# Reviewing a minibinder against GTP cyclohydrolase I

A tryptophan set in a helix, with phenylalanine and arginine as near neighbours, was the landmark of this site on GTP cyclohydrolase I. The design under review was a helical minibinder of 77 residues.

Target sequence: MEGHNTKIDLEKLEKAQRMIAEAMGEDCEEALSHSADRFARWQKAALVDPRTLYDPDNVKLYPVPEKSCVDLVTIKATAFSACEHHHAPAWLKATIGYIPDQHYVGYSKLVKMFKYFACKYTMDERICNDFLAELVEKVKPKGAGIILRGKHFCVISRGGTETDFPMMNAFWGDLKTDSERRREFYQHALTSWNDGI

Starting binder sequence: SLYRRYMRYLYRNADRMTEEDFDRFVSEAVRHLRDNGPHAAAAWFIFKAIAQYQGAHDFTEDEFDYELIDRFLDLLR

Structure prediction before any mutation:
Amino acid sequence: MEGHNTKIDLEKLEKAQRMIAEAMGEDCEEALSHSADRFARWQKAALVDPRTLYDPDNVKLYPVPEKSCVDLVTIKATAFSACEHHHAPAWLKATIGYIPDQHYVGYSKLVKMFKYFACKYTMDERICNDFLAELVEKVKPKGAGIILRGKHFCVISRGGTETDFPMMNAFWGDLKTDSERRREFYQHALTSWNDGI
Amino acid sequence: SLYRRYMRYLYRNADRMTEEDFDRFVSEAVRHLRDNGPHAAAAWFIFKAIAQYQGAHDFTEDEFDYELIDRFLDLLR
């Protein structure tokens, strides 16, 4: 089990970034000093610390009231990720959600659960599958879903700005088997990030 | 180079910039780099600038302004 959020060694990370620059022949003092430290801090904040905010052994659930009218629950989430093949950053947007059975989970917990799988070296397919498996295991919903769109810097830097950003989706339970419910989920995903209130 | 000049400004000033200052600076730099150099330079500048700014301010994950990032990327179209 990976299991624990080991304290990151910022000194080691900073040294590693400086070593990479030196190996590439860089002699710019800014790249060998302040930039390495700032980049290491960014890596910690973007690709490590978000994973420390989710504890799979402590997922608080709330019972669904007997006369609840609440149905499909969705929320938008964002995260930095890193492509495990190119180590290039990726900027992810997701619509995540579920159809409650006997329990709800908190919105912030659901977002933290997503970031636990997204904020690391990985790939979009694994993020979707691992997140759904965790959501199903911990919340035991009637259905679960994720629609993920990634802006990958390895694609962007090659001039792929408008093509973009493939959408990957995964569904479980009622959202997998019931096309009407899945269509509703897609409608939530297509709503603007501003969600024009 | 143009890229280097913008990066050096960030190296010297990122810790004192407000988010509004950063938004204006990066937006101007990206337009300039996009219009006067290879597309890849503007794209990598966005990433490097964000990492430098967020690192300089020791941002936690809940302090990230993800909508700002999208606006920067939209400038590359």
């Amino acid at each position: 089990m990976e299991g624990h959020n080991t304290k990151i060694d910022l000194e080691k990370l900073e040294k590693a970034q400086r070593m990479i620059a030196e190996a590439m022949g860089e002699d710019c003092e800014e790249a060998l000093s302040h930039s390495a430290d700032r980049f290491a801090r960014w890596q910690k904040a973007a690709l490590v610390d978000p994973r420390t905010l989710y504890d799979p052994d402590n997922v608080k659930l709330y019972p669904v009231p007997e006369k609840s009218c609440v149905d499909l629950v969705t929320i938008k989430a964002t995260a930095f990720s890193a492509c495990e093949h190119h180590h290039a950053p990726a900027w992810l947007k997701a619509t995540i959600g579920y159809i409650p059975d006997q329990h709800y989970v908190g919105y912030s917990k659901l977002v933290k659960m997503f970031k636990y799988f997204a904020c690391k070296y990985t790939m979009d397919e694994r993020i979707c599958n691992d997140f759904l498996a965790e959501l199903v295991e911990k919340v035991k919903p009637k259905g679960a879903g994720i629609i993920l769109r990634g802006k990958h810097f390895c694609v962007i830097s090659r001039g792929g700005t408008e093509t973009d950003f493939p959408m990957m989706n995964a569904f479980w339970g009622d959202l997998k088997t019931d096309s009407e419910r899945r269509r509703e989920f897609y409608q939530h995903a297509l709503t603007s990030w501003n969600d024009g209130i | 180079s143009l890229y280097r000049r913008y990066m050096r400004y960030l190296y010297r000033n990122a810790d004192r910039m407000t988010e509004e200052d950063f938004d204006r600076f990066v937006s101007e730099a990206v337009r300039h780099l996009r219009d006067n150099g290879p597309h890849a330079a503007a794209a990598w500048f966005i990433f490097k600038a964000i990492a430098q700014y967020q690192g300089a301010h020791d941002f936690t994950e809940d302090e990230f302004d993800y909508e700002l990032i999208d606006r920067f990327l939209d400038l590359l179209r």

Every structure and binding outcome here was predicted by computer, and none was measured. All mutations were in the binder, and each mutant was built from and compared with the incumbent, the best design up to that point.

## 1. Positions 8, 44, 55 and 67

With leucine in place of Arg8, tyrosine in place of Trp44, lysine in place of Gly55 and phenylalanine in place of Glu67, binding was expected to decrease relative to the starting design. Neither design could be placed reliably on the target, so no contacts explained these changes to helices 1, 3 and 4. The starting design remained the incumbent.

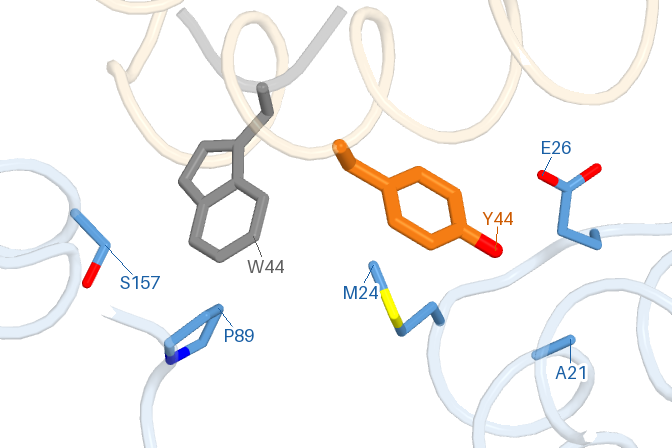
Tyrosine (orange) in place of Trp44 (gray), with target residues including Met24, Glu26 and Pro89 in blue. These views use one predicted model apiece and draw its polar contacts as dashes; the text follows the consensus of the predictions, so the two can differ.

## 2. Positions 14, 39, 40 and 66

Given valine in place of Ala14, asparagine in place of His39, arginine in place of Ala40 and glutamate in place of Tyr66, predicted binding was enhanced. A credible pose emerged: Val14 in helix 1 rested against target Arg38, loop residue Asn39 hydrogen-bonded to target Glu162, and Glu66 in helix 4 lay against target Thr78 and Trp91. Arg40 found no lasting partner. All four mutations were carried forward, their separate contributions unknown.

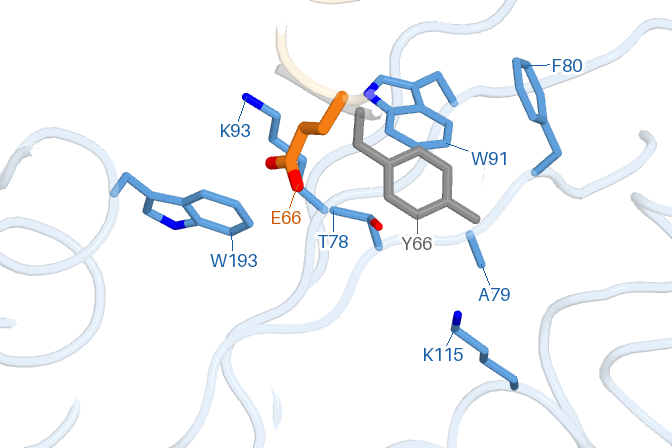
Glutamate in place of Tyr66, with target Thr78, Phe80, Trp91 and Lys93.

## 3. Positions 15 and 44

Glutamate in place of Asp15, with lysine in place of Trp44, was a large loss for predicted binding. Asp15 had formed a salt bridge with target Arg38, and Trp44 had covered target Ala88 and Pro89. The mutant had no dependable pose and was dropped. A longer acid may have misaligned the bridge, or lysine may have suited the nonpolar patch poorly.

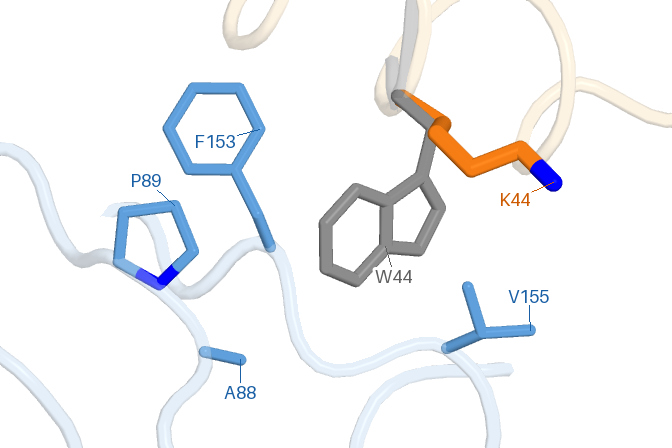
Lysine in place of Trp44, overlaid on the earlier pose beside target Ala88, Pro89, Phe153 and Val155.

## 4. Position 43

The predicted effect of aspartate in place of Ala43 was stronger binding. This helix 3 position had grazed target Phe153 and now brushed Ile156 too. Elsewhere, binder Arg40 settled against target Ile156 and binder Glu61 paired with target Lys115, while binder Arg12 lost its packing and salt bridge with target Glu30. The benefit may therefore have come from a shift across the interface. Asp43 was kept.

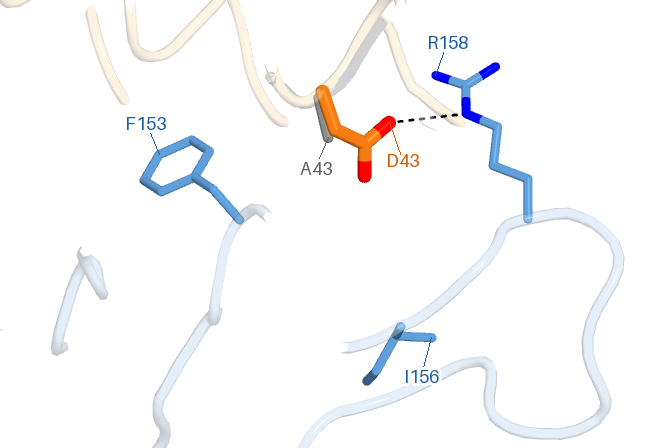
Aspartate in place of Ala43, with target Phe153, Ile156 and Arg158.

## 5. Positions 40 and 51

Once alanine stood in place of Arg40 and glycine in place of Ala51, binding was expected to fall far below the incumbent's. Arg40 had leaned on target Ile156, and Ala51 on target Phe39 and Trp42, but the mutant could not be placed with confidence. Glycine removed a methyl group from that aromatic surface and may also have loosened helix 3. Neither mutation was retained.

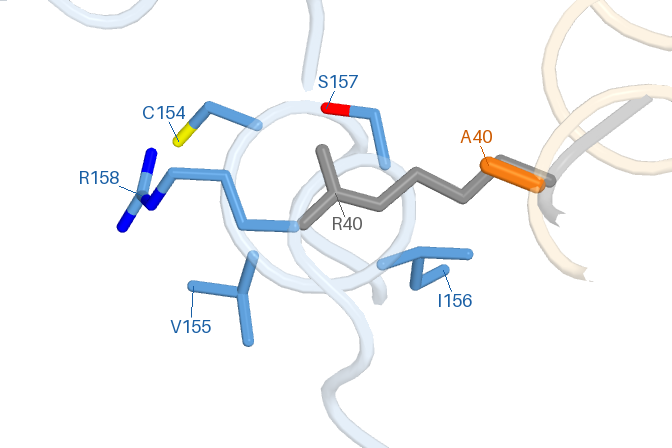
Alanine in place of Arg40, with the target stretch from Cys154 to Arg158.

## 6. Positions 59 and 61

With leucine in place of Phe59 and methionine in place of Glu61, modelled binding was greatly enhanced. Both sat in a loop, where position 59 only skimmed target Ala45 before and after. Position 61 exchanged contact with target Pro50 and a salt bridge to Lys115 for packing against target Ala46 and Phe80. A flexible, nonpolar side chain reaching that hydrophobic patch was the likelier cause, though it was never tested alone. Both mutations joined the incumbent.

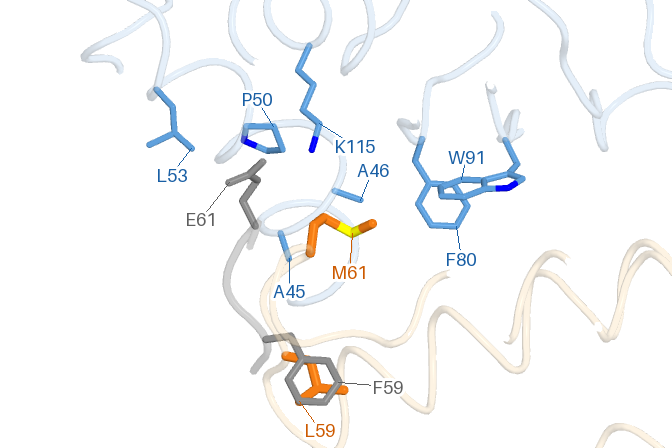
Methionine in place of Glu61 and leucine in place of Phe59, with target Ala45, Ala46, Phe80 and Lys115.

## 7. Positions 18, 48 and 54

Serine in place of Thr18, glutamine in place of Lys48 and isoleucine in place of Gln54 were together a gain for predicted binding. Loop position 18 still made no stable contact. In helix 3, Gln48 newly brushed target Phe39, and Ile54 lay against target Trp42 as glutamine had. Isoleucine plausibly matched the indole ring better, but the credit could not be divided. This mutant became the incumbent.

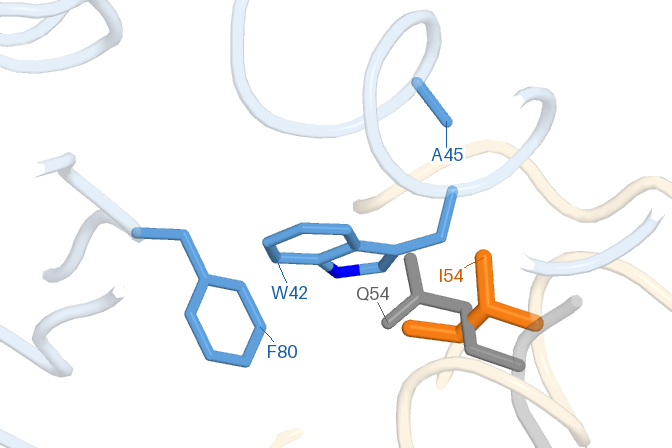
Isoleucine in place of Gln54, with target Trp42, Ala45 and Phe80.

## 8. Positions 43, 51 and 66

The expected effect of tyrosine in place of Asp43, isoleucine in place of Ala51 and leucine in place of Glu66 was weaker binding. Asp43 had by now formed a salt bridge with target Lys151, which tyrosine replaced with a hydrogen bond and wider packing. Leu66 still met target Trp91 but could not hydrogen-bond to Thr78. Ile51 stayed on target Phe39 and Trp42 while binder Phe47 lost both, suggesting crowding. The incumbent stood.

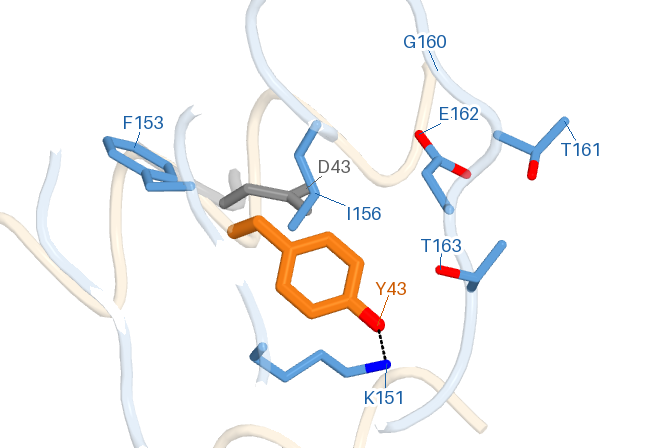
Tyrosine in place of Asp43, with target Lys151, Ile156 and Glu162.

## 9. Position 11

With arginine in place of Tyr11, binding was expected to decrease sharply relative to the incumbent. This helix 1 residue kept its backbone hydrogen bond to target Arg38, but its packing moved from target Ala31 and Ser35 to Glu30 and Ser35. New hydrogen bonds to that serine from binder Arg11 and Gln52 apparently did not make up for leaving Ala31. The mutation was discarded.

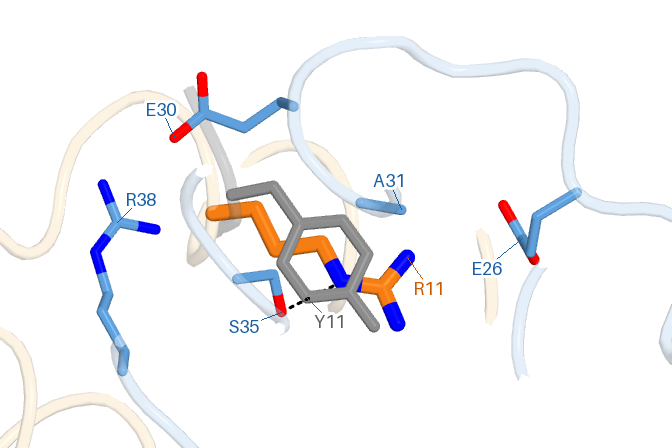
Arginine in place of Tyr11, with target Glu30, Ala31, Ser35 and Arg38.

## 10. Position 22

With leucine in place of Phe22, predicted binding was reduced. Neither side chain at this helix 2 position engaged the target consistently, so contacts offered no explanation. Phenylalanine, which stayed, may have supported the binder's own fold.

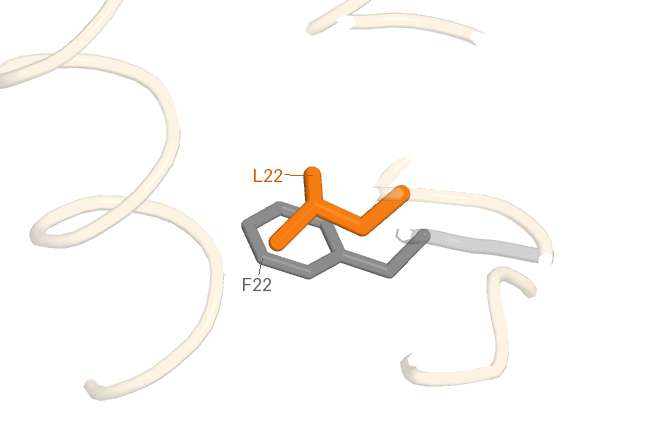
Leucine in place of Phe22, with no target residue near enough to show.

## 11. Positions 11 and 19

Arginine in place of Tyr11, with glutamine in place of Glu19, was a heavy loss for computed binding. Tyr11 had rested on target Ala31 and Ser35, whereas Glu19 in helix 2 had no regular target partner. No trustworthy pose remained to show what either replacement did, and the incumbent was unchanged.

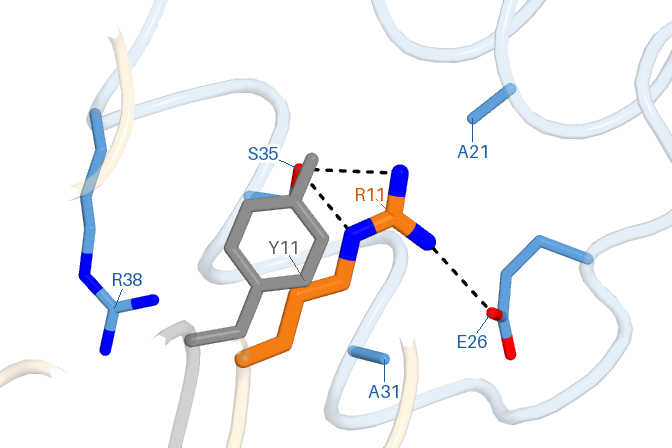
Arginine in place of Tyr11, with target Ala21, Glu26, Ala31 and Ser35.

## 12. Positions 4, 66 and 77

The modelled effect of serine in place of Arg4, tryptophan in place of Glu66 and histidine in place of Arg77 was weaker binding. In helix 1, Ser4 gave up arginine's packing and hydrogen bond to the backbone of target Gly25. Trp66 covered target Thr78 and Trp91 without glutamate's hydrogen bond. Added packing, by the terminal His77 on target Thr163 and by binder Met61 on target Ala45, seemingly fell short of those losses. Nothing was carried forward.

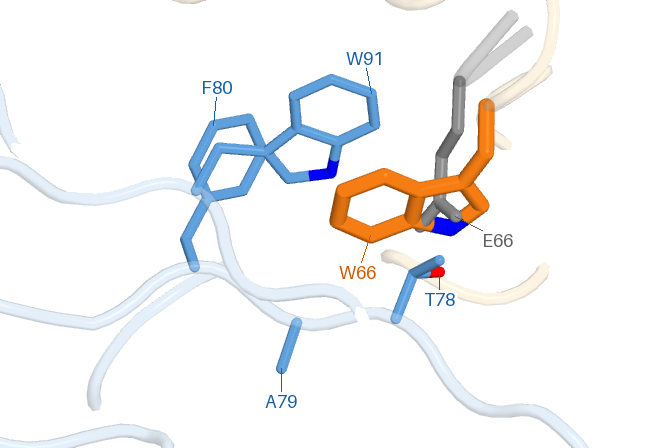
Tryptophan in place of Glu66, with target Thr78, Ala79, Phe80 and Trp91.

## 13. Positions 4, 15 and 55

Once valine stood in place of Arg4, serine in place of Asp15 and asparagine in place of Gly55, binding was expected to drop steeply. The pose became uncertain. Valine could not reproduce the hydrogen bond to target Gly25, nor serine the salt bridge to target Arg38. Gly55 had lightly touched target Arg38, Arg41 and Trp42, perhaps leaving little room for a side chain. The incumbent held.

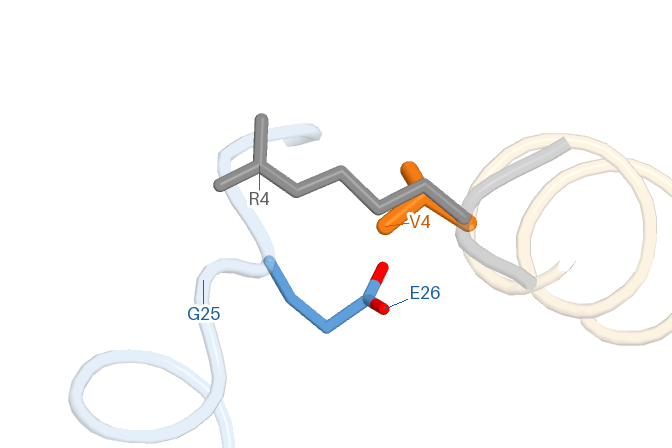
Valine in place of Arg4, overlaid on the earlier pose beside target Gly25 and Glu26.

## 14. Positions 11 and 41

With arginine in place of Tyr11 and glycine in place of Ala41, predicted binding was roughly maintained. This time Arg11 preserved tyrosine's contacts, including target Ala31, which may explain why it was tolerated. Binder Gln52 also gained a hydrogen bond to target Ser35, and binder Arg77 settled on target Thr163. Position 41 in helix 3 had no persistent target contact, so how glycine offset the arginine was unclear. The incumbent was retained.

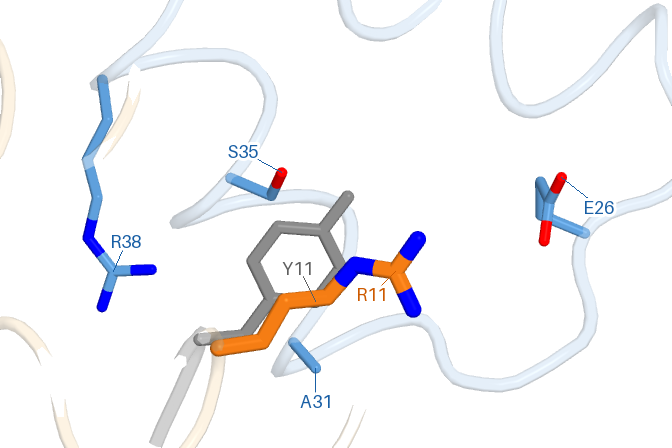
Arginine in place of Tyr11, with target Glu26, Ala31, Ser35 and Arg38.

## 15. Positions 11, 43 and 66

Arginine in place of Tyr11, alanine in place of Asp43 and tyrosine in place of Glu66 amounted to a large loss for predicted binding. Arg11 formed a salt bridge with target Glu26 but left Ala31. Ala43 touched target Ile156 instead of pairing with Lys151, Tyr66 lacked the hydrogen bond to target Thr78, and binder Trp44 slipped off target Val155. Any of these could have contributed, and the mutant was set aside.

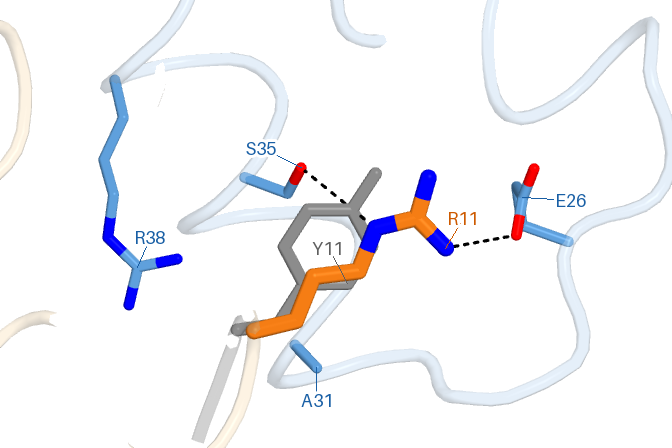
Arginine in place of Tyr11, beside target Glu26, Ala31, Ser35 and Arg38.

## 16. Positions 3, 14, 47 and 58

The expected effect of phenylalanine in place of Tyr3, serine in place of Val14, tyrosine in place of Phe47 and alanine in place of Asp58 was much weaker binding. No convincing pose survived. Tyr3 in helix 1 had lacked a stable contact, and loop residue Asp58 had only grazed target Arg41. Suspicion fell more on the added polarity at Val14, against target Arg38, and at Phe47, which reached from helix 3 to target Phe39, Trp42, Pro89 and Phe153. The incumbent stayed.

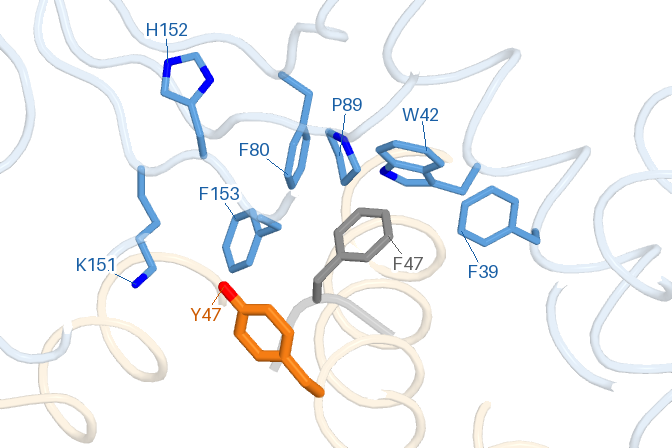
Tyrosine in place of Phe47, overlaid on the earlier pose among target Phe39, Trp42, Pro89 and Phe153.

## 17. Positions 40, 47 and 66

With glutamate in place of Arg40, tyrosine in place of Phe47 and aspartate in place of Glu66, binding was expected to decrease greatly. Arg40 had lain against target Arg158 despite their like charges, yet glutamate found no partner. Tyr47 and Asp66 kept their predecessors' contacts, binder Asp62 gained a salt bridge with target Lys115, and binder Trp44 lost target Val155. Placing a hydroxyl among nonpolar rings may have been costly, although no mutant isolated it. None of these mutations was kept.

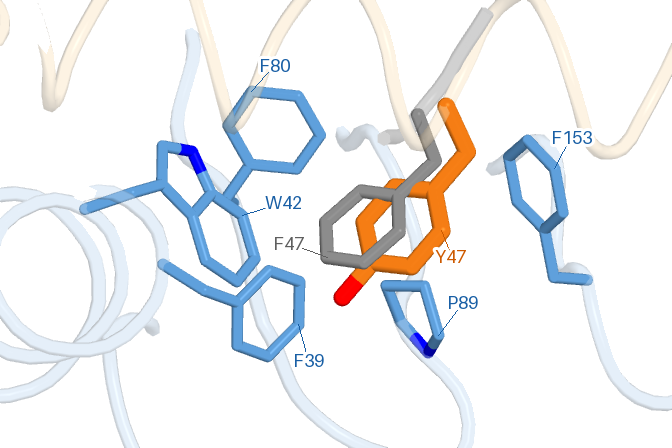
Tyrosine in place of Phe47, with target Phe39, Trp42, Phe80, Pro89 and Phe153.

## The resulting design and the target's preferences

Mutant 7 was the overall best, combining the mutations of mutants 2, 4, 6 and 7, and was predicted to bind far better than the start.

Final binder sequence: SLYRRYMRYLYRNVDRMSEEDFDRFVSEAVRHLRDNGPNRAADWFIFQAIAQYIGAHDLTMDEFDEELIDRFLDLLR

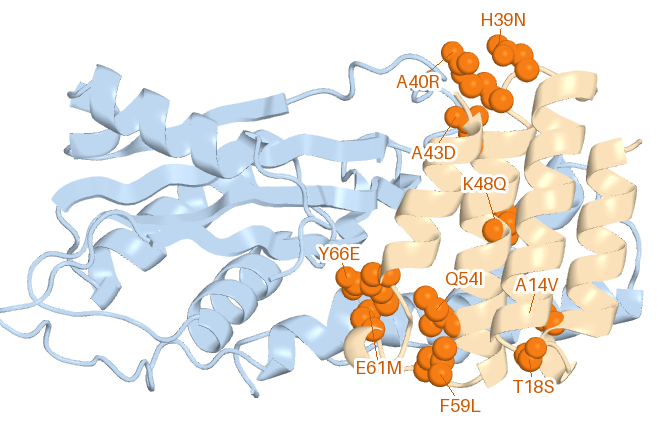
The final complex, with the target pale blue, the binder pale orange and side chains that differ from the start as orange spheres.

The predictions favored a nonpolar centre. On helix 3, Phe47 and a small Ala51 met target Phe39 and Trp42, Ile54 joined them at Trp42, and Trp44 covered target Pro89, Phe153 and Val155. Binder Ile50, Met61 and Ile69 gathered around target Phe80.

Around that centre they favored matched polar partners: acids at binder positions 15, 43 and 70 for target Arg38, Lys151 and Lys93, arginines at 4 and 8 for target Gly25 and Asp27, Gln52 for target Ser35 and Arg38, and Glu66 for target Thr78. Tyrosine was the safer choice at 11, and Phe22 was worth preserving despite lying off the interface.

Designs fared worse with added polarity at 44 or 47, glycine or isoleucine at 51, a large uncharged residue at 66, or the loss of Arg40, although each of these warnings came from combined mutations.